The target is the PTS EIIB type-1 domain of the maltose-specific EIICB component of the Bacillus subtilis PTS system.

Target sequence (residues cited without a prefix): DDTAFLYIEALGGKDNITEVTNCATRLRVSVKDETKVEPDSVFRALGAHGVVRNGKAFQVIIGLSVPQMRERVEKILNQ

Starting antibody Fv (heavy chain H: and light chain L:, each numbered sequentially): VH: EVTLKESGPALVKPTQTLTLTCTFSGFSLDFSLVSYGWIRQPPGKALEWLANIESNDEKSYNPSLKNRLTISKDTSKNQVVLTMTNMDPVDTATYYCARGPPYLFHVWGQGTMVTVSS VL: DIQMTQSPSSLSASVGDRVTITCLASEDIDGVLAWYQQKPGKAPKLLIYAARRLRSGVPSRFSGSGSGTDYTLTISSLQPEDFATYYCQQILNSPTTFGGGTKVEIK

All structures and changes in binding here are computed predictions, not measurements.

Does H:L33H/L:R52N sacrifice binding strength?

Result: No, predicted strength is preserved, and the starting design remains the running best. Beforehand, H:Leu33 in CDR-H1 rests against the target's Gln68, and L:Arg52 in CDR-L2 forms a salt bridge with Glu38. The variant cannot be placed reliably on the target, so what the new side chains do is unknown.

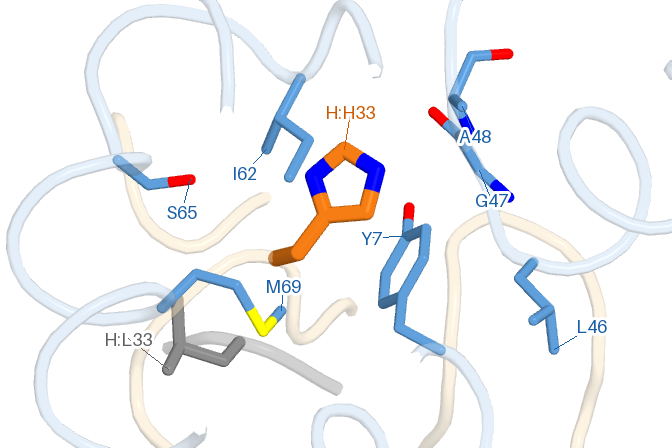
H:L33H with target Tyr7, Ile62, Ser65 and Met69, showing the old side chain in gray, the new one in orange and target residues in blue. Each close-up shows one of several predicted models, with close polar atoms joined by dashes; a bond that most other predictions lack is treated as absent in the text.

Is H:S32D/H:P101L/H:Y103R a neutral change as far as binding goes?

Result: Yes, it is predicted to be neutral, so the running best stands. Where serine had no stable partner, H:Asp32 meets Gly63 and makes backbone-mediated hydrogen bonds with Leu64 and Ser65. In CDR-H3, H:Leu101 keeps proline's contacts with Leu6 and Leu46 and adds Thr3, while neither H:Tyr103 nor H:Arg103 engages steadily. New contacts need not mean a better design.

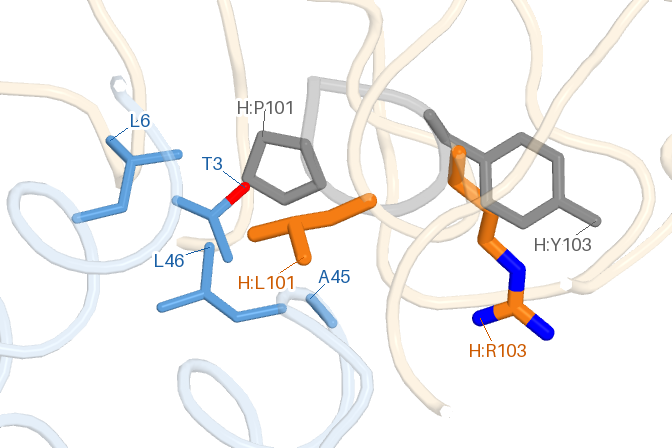
H:P101L/H:Y103R with target Thr3, Leu6, Ala45 and Leu46.

H:S32D/H:V34E/H:P102G: good idea or bad idea for binding?

Result: Good idea; predicted affinity rises, and this becomes the running best. Here H:Asp32 forms a salt bridge with Arg72, and H:Glu34 hydrogen-bonds to Thr3, which valine only grazed. H:Gly102 gives up most of proline's contact with Leu46 and Gly47. Elsewhere, L:Arg53 pairs with Glu9 and L:Arg55 with Asp2. Better charge pairing and a more flexible CDR-H3 may both help, but no single mutation can take the credit.

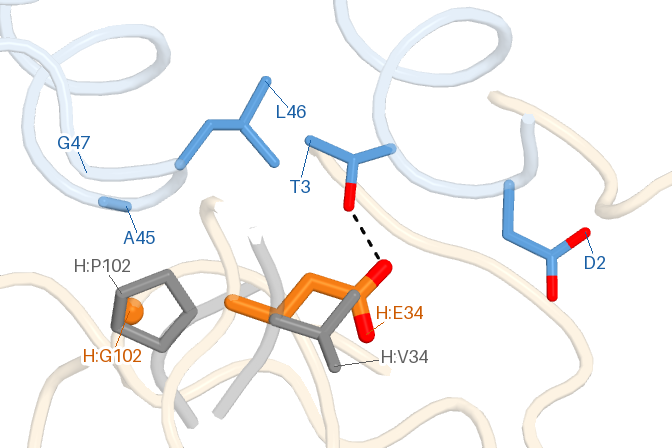
H:P102G/H:V34E with target Asp2, Thr3, Ala45, Leu46 and Gly47.

For the H:G100S/L:R55M variant, in which direction, if any, does binding move?

Result: Slightly upward in the prediction, and both mutations are carried forward. L:Met55 trades arginine's salt bridge with Asp2 for nonpolar contact with Leu6, a plausible match for this hydrophobic helix residue. H:Ser100, like the glycine before it, has no lasting contact with the target, so any contribution from it is probably indirect.

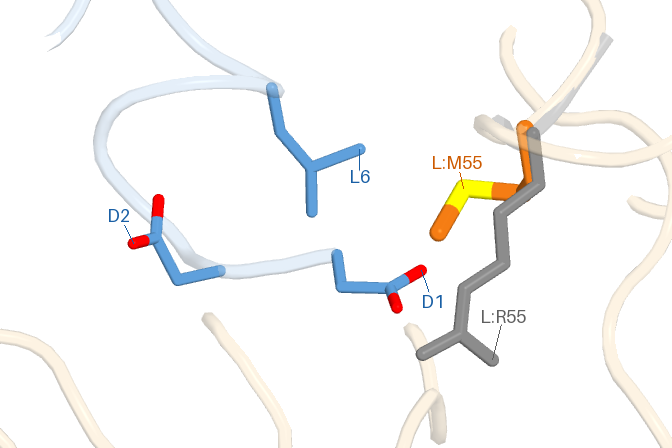
L:R55M with target Asp1, Asp2 and Leu6.

With H:E34L/L:I91L, is binding to the target tightened or loosened?

Result: Seemingly neither, as modelled, and the running best is unchanged. H:Leu34 cannot make glutamate's hydrogen bond to Thr3, but H:Asp30 picks one up, perhaps compensating. In CDR-L3, L:Leu91 sits against Ala45 just as the similarly sized isoleucine does.

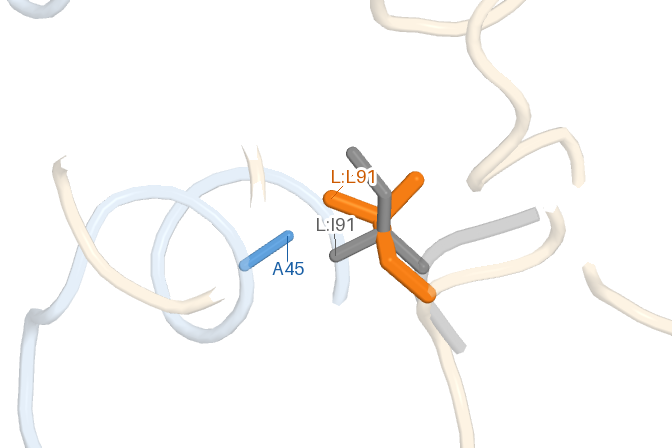
L:I91L with target Ala45.

Does H:L29Q/H:L33I/L:R52E sacrifice binding strength?

Result: Yes, predicted strength is sacrificed, and the variant is dropped. H:Gln29 loses leucine's faint contact with Arg72 and Lys75. H:Ile33 keeps Thr3 and Met69 but exchanges Ile62 for Gln68 and Arg72. The binder shifts, and H:Pro101 comes away from Leu6 and Leu46. L:Glu52 loses the salt bridge to Glu38 and may repel it. That would fit asparagine being tolerated here earlier, although the three mutations are not tested separately.

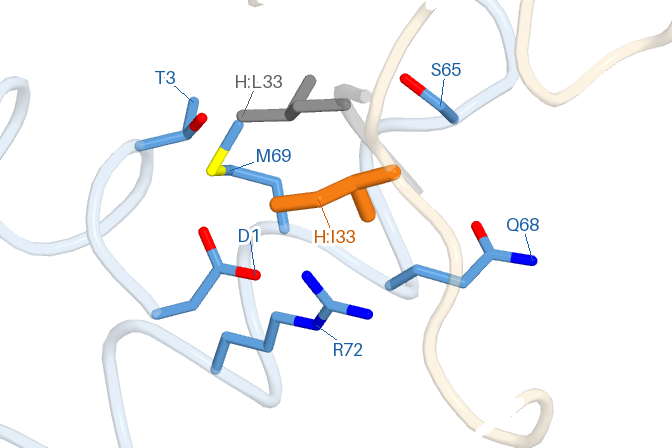
H:L33I, with the old binder overlaid on the new pose, beside target Thr3, Gln68, Met69 and Arg72.

Is H:E34T/L:Y49M a neutral change for binding?

Result: Yes, the computed effect is neutral, and neither mutation is kept. The shorter H:Thr34 only brushes Thr3 instead of hydrogen-bonding to it. In the framework, L:Met49 preserves tyrosine's packing against Leu6 and Glu9 and also reaches Ala10, suggesting that this patch can be covered without an aromatic ring.

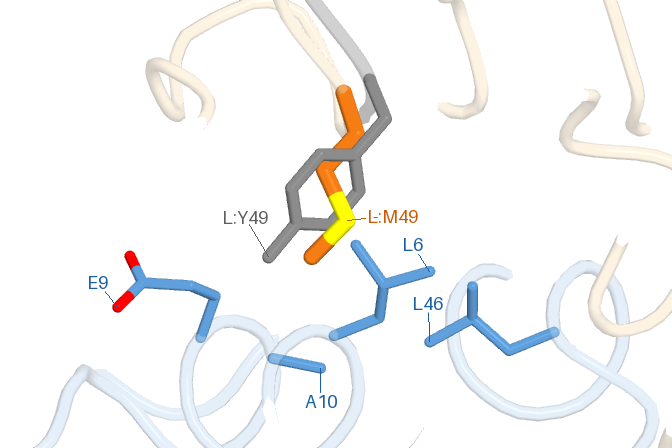
L:Y49M with target Leu6, Glu9, Ala10 and Leu46.

Is H:P101L/H:Y103R a good idea or a bad idea for binding?

Result: A good idea; modelled affinity rises, giving a new running best. H:Leu101 lies against Thr3 and Leu46, where proline met Leu6 and Leu46. H:Arg103 skims Ala45 much as tyrosine did, and L:Asp30 gains packing with Ser41. These small differences do not readily explain the gain. The same pair made no headway alongside H:S32D in the starting design, so its value seems to depend on the surrounding sequence, possibly the neighbouring H:Gly102.

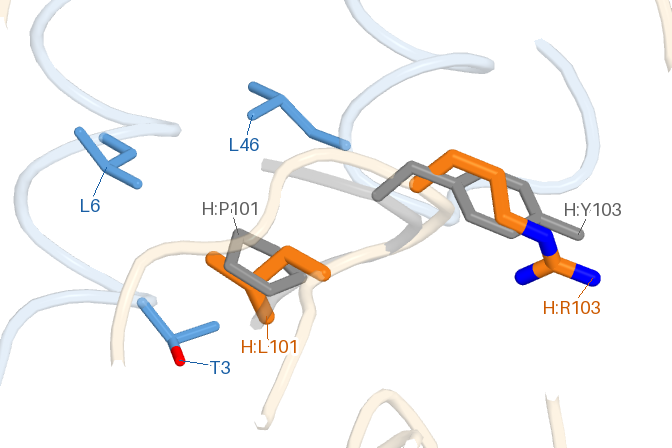
H:P101L/H:Y103R with target Thr3, Leu6 and Leu46.

For the H:D30H/H:F31Y variant, what is the direction of any change in binding?

Result: No directional change is predicted, so the running best stays. Neither H:Asp30 nor H:His30 holds on to the target. H:Phe31 contacts Ser65, Gln68 and Arg72, whereas H:Tyr31 contacts Thr3, Gln68 and Met69, with H:Leu29 taking over at Arg72. CDR-H1 appears to swap one arrangement for a comparable one.

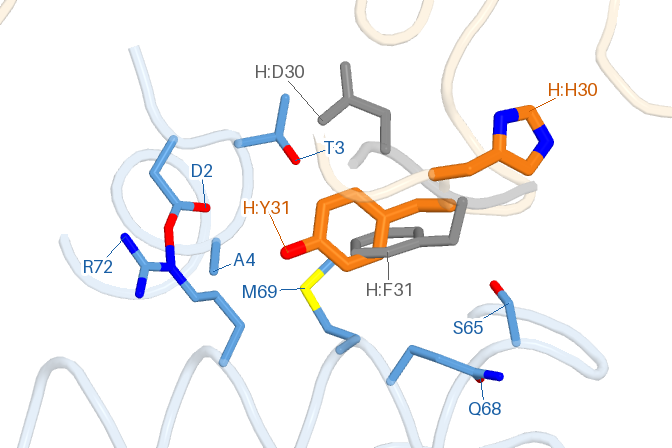
H:F31Y/H:D30H with target Thr3, Ser65, Gln68, Met69 and Arg72.

With H:H106D/L:I91F, is binding tightened or loosened?

Result: Tightened, by the look of the prediction, and the variant becomes the running best. L:Phe91 replaces isoleucine against Ala45, offering a broader nonpolar surface. H:His106 only grazed Asp2, and H:Asp106 only grazes Leu6. The clearer changes lie elsewhere: H:Arg103 makes a backbone-to-backbone hydrogen bond with Ala45, H:Leu104 meets Leu46, and H:Glu34 forms a salt bridge with Arg72. Together, the mutations may seat CDR-H3 better.

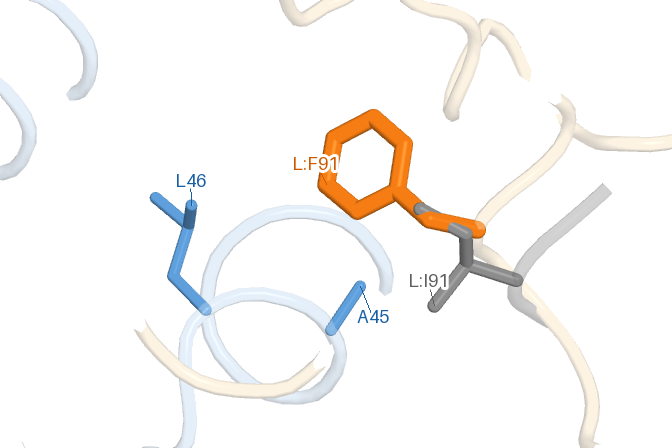
L:I91F with target Ala45 and Leu46.

Does H:D30H/L:A50H sacrifice binding strength?

Result: Yes, a great deal of predicted strength is lost, and the running best is retained. H:Asp30 has no regular partner, while the small L:Ala50 fits against Glu38 and Val42. No dependable bound arrangement emerges for the variant, so any explanation is tentative. Because H:D30H was tolerated alongside H:F31Y, crowding by the bulky L:His50 is the likelier cause.

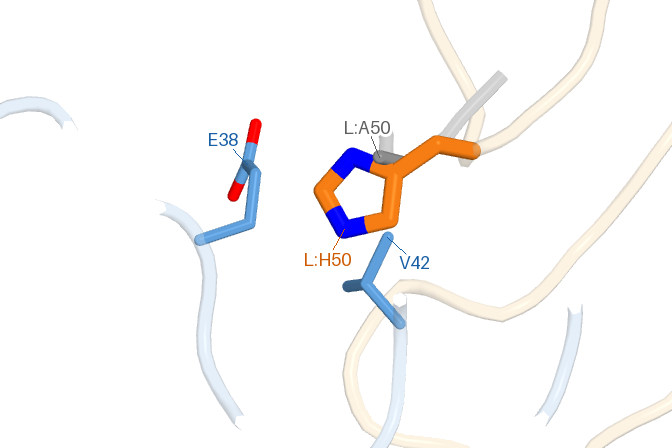
L:A50H with target Glu38 and Val42.

Is L:F91Y/L:L92Y neutral as far as binding goes?

Result: No, it is predicted to be strongly detrimental and is discarded. L:Tyr91 still meets Ala45, and L:Tyr92 presses on Ser41, which leucine hardly reached. Across the interface, however, H:Asp32 loses its hydrogen bonds to Ser65 and H:Phe31 leaves Arg72, despite new packing by H:Leu29 and H:Leu33. Added bulk and polarity in CDR-L3 may disturb the overall fit, and either tyrosine could be responsible.

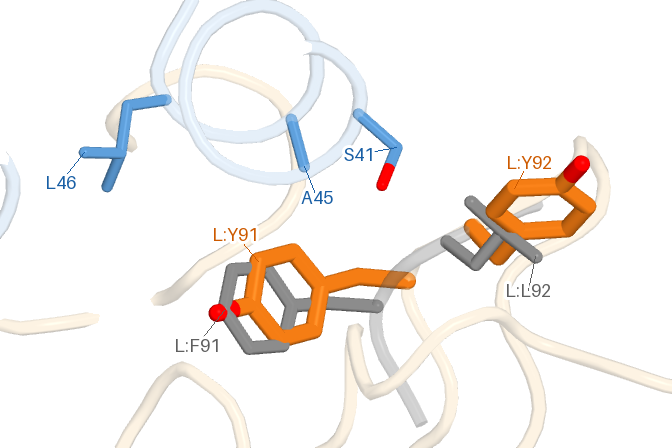
L:F91Y/L:L92Y with target Ser41, Ala45 and Leu46.

H:L101K/L:A50V/L:L54V: good idea or bad idea for binding?

Result: Bad idea; predicted binding drops, and the running best holds. H:Lys101 hydrogen-bonds to Thr3 and the Asp1 backbone but gives up leucine's packing with Tyr7 and Leu46, a patch probably ill suited to a charge. L:Val50 keeps Val42 but loses Glu38, and L:Val54 loses a faint contact with Phe5. H:Asp32 also lets go of Ser65. Any of the three mutations may contribute.

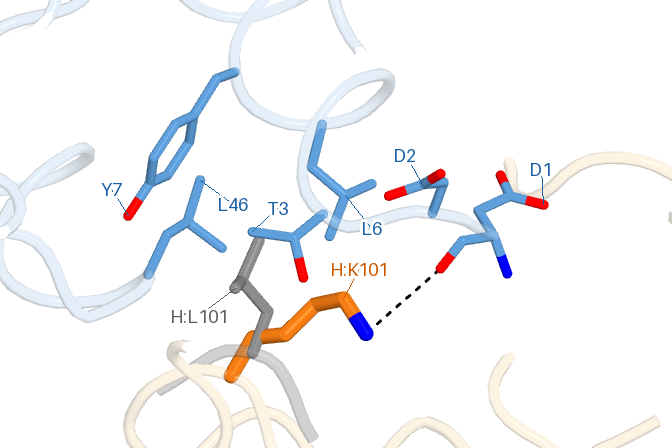
H:L101K with target Asp1, Thr3, Leu6, Tyr7 and Leu46.

With L:V32T/L:M55H, is binding to the target tightened or loosened?

Result: Seemingly neither, according to the prediction, so the variant is not adopted. In CDR-L1, L:Thr32 is close to valine in shape, keeping Ser41 and Val42 and adding Ala45. L:His55 lies against Asp2, where methionine met Leu6. New hydrogen bonds from H:Ser28 to Gln68 and Arg72 bring no evident net benefit.

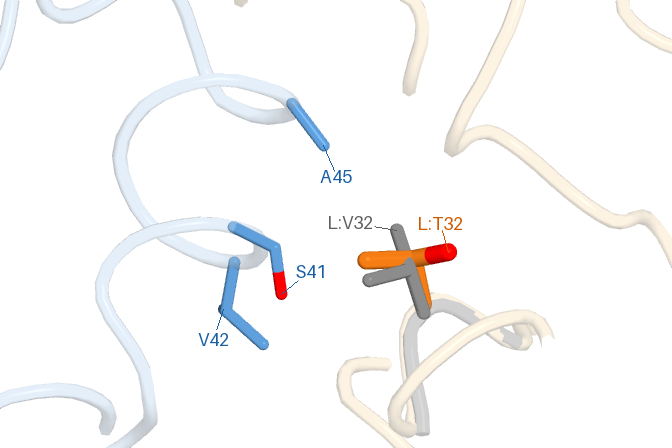
L:V32T with target Ser41, Val42 and Ala45.

The overall best is the design reached with H:H106D/L:I91F. It carries H:S32D/H:V34E/H:G100S/H:P101L/H:P102G/H:Y103R/H:H106D and L:R55M/L:I91F. It is predicted to bind far better than the start, with moderate confidence in the modelled interface.

Final sequence: VH: EVTLKESGPALVKPTQTLTLTCTFSGFSLDFDLESYGWIRQPPGKALEWLANIESNDEKSYNPSLKNRLTISKDTSKNQVVLTMTNMDPVDTATYYCARSLGRLFDVWGQGTMVTVSS VL: DIQMTQSPSSLSASVGDRVTITCLASEDIDGVLAWYQQKPGKAPKLLIYAARRLMSGVPSRFSGSGSGTDYTLTISSLQPEDFATYYCQQFLNSPTTFGGGTKVEIK

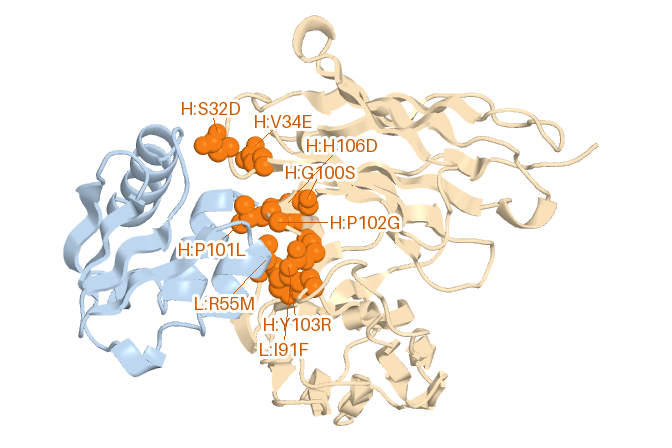
The whole final complex, with the target in pale blue, the binder in pale orange and side chains that differ from the start as orange spheres.

The predictions favor nonpolar cover for the target's Leu6, Tyr7, Ala45 and Leu46, supplied by H:Leu101, H:Leu104, L:Tyr49, L:Met55 and L:Phe91. Beside these, H:Gly102 and H:Arg103 bond through their backbones to Leu46 and Ala45. In CDR-H1, the favored mix is acidic and hydrophobic: H:Asp32 for Ser65, H:Glu34 for Thr3 and Arg72, H:Phe31 against Gln68 and Arg72, and H:Leu33 against Tyr7, Ile62 and Met69. Around Glu38, the best design keeps the positive L:Arg52 and L:Arg53 and the small L:Ala50. There appears to be some latitude at H:Phe31, L:Val32, L:Tyr49 and L:Met55, and at H:Glu34 before its salt bridge forms.

The predictions argue against a negative charge in place of L:Arg52, larger residues at L:Ala50, lysine in place of H:Leu101, and paired tyrosines at L:Phe91 and L:Leu92. Each of these cautions is inferred from variants carrying several mutations at once.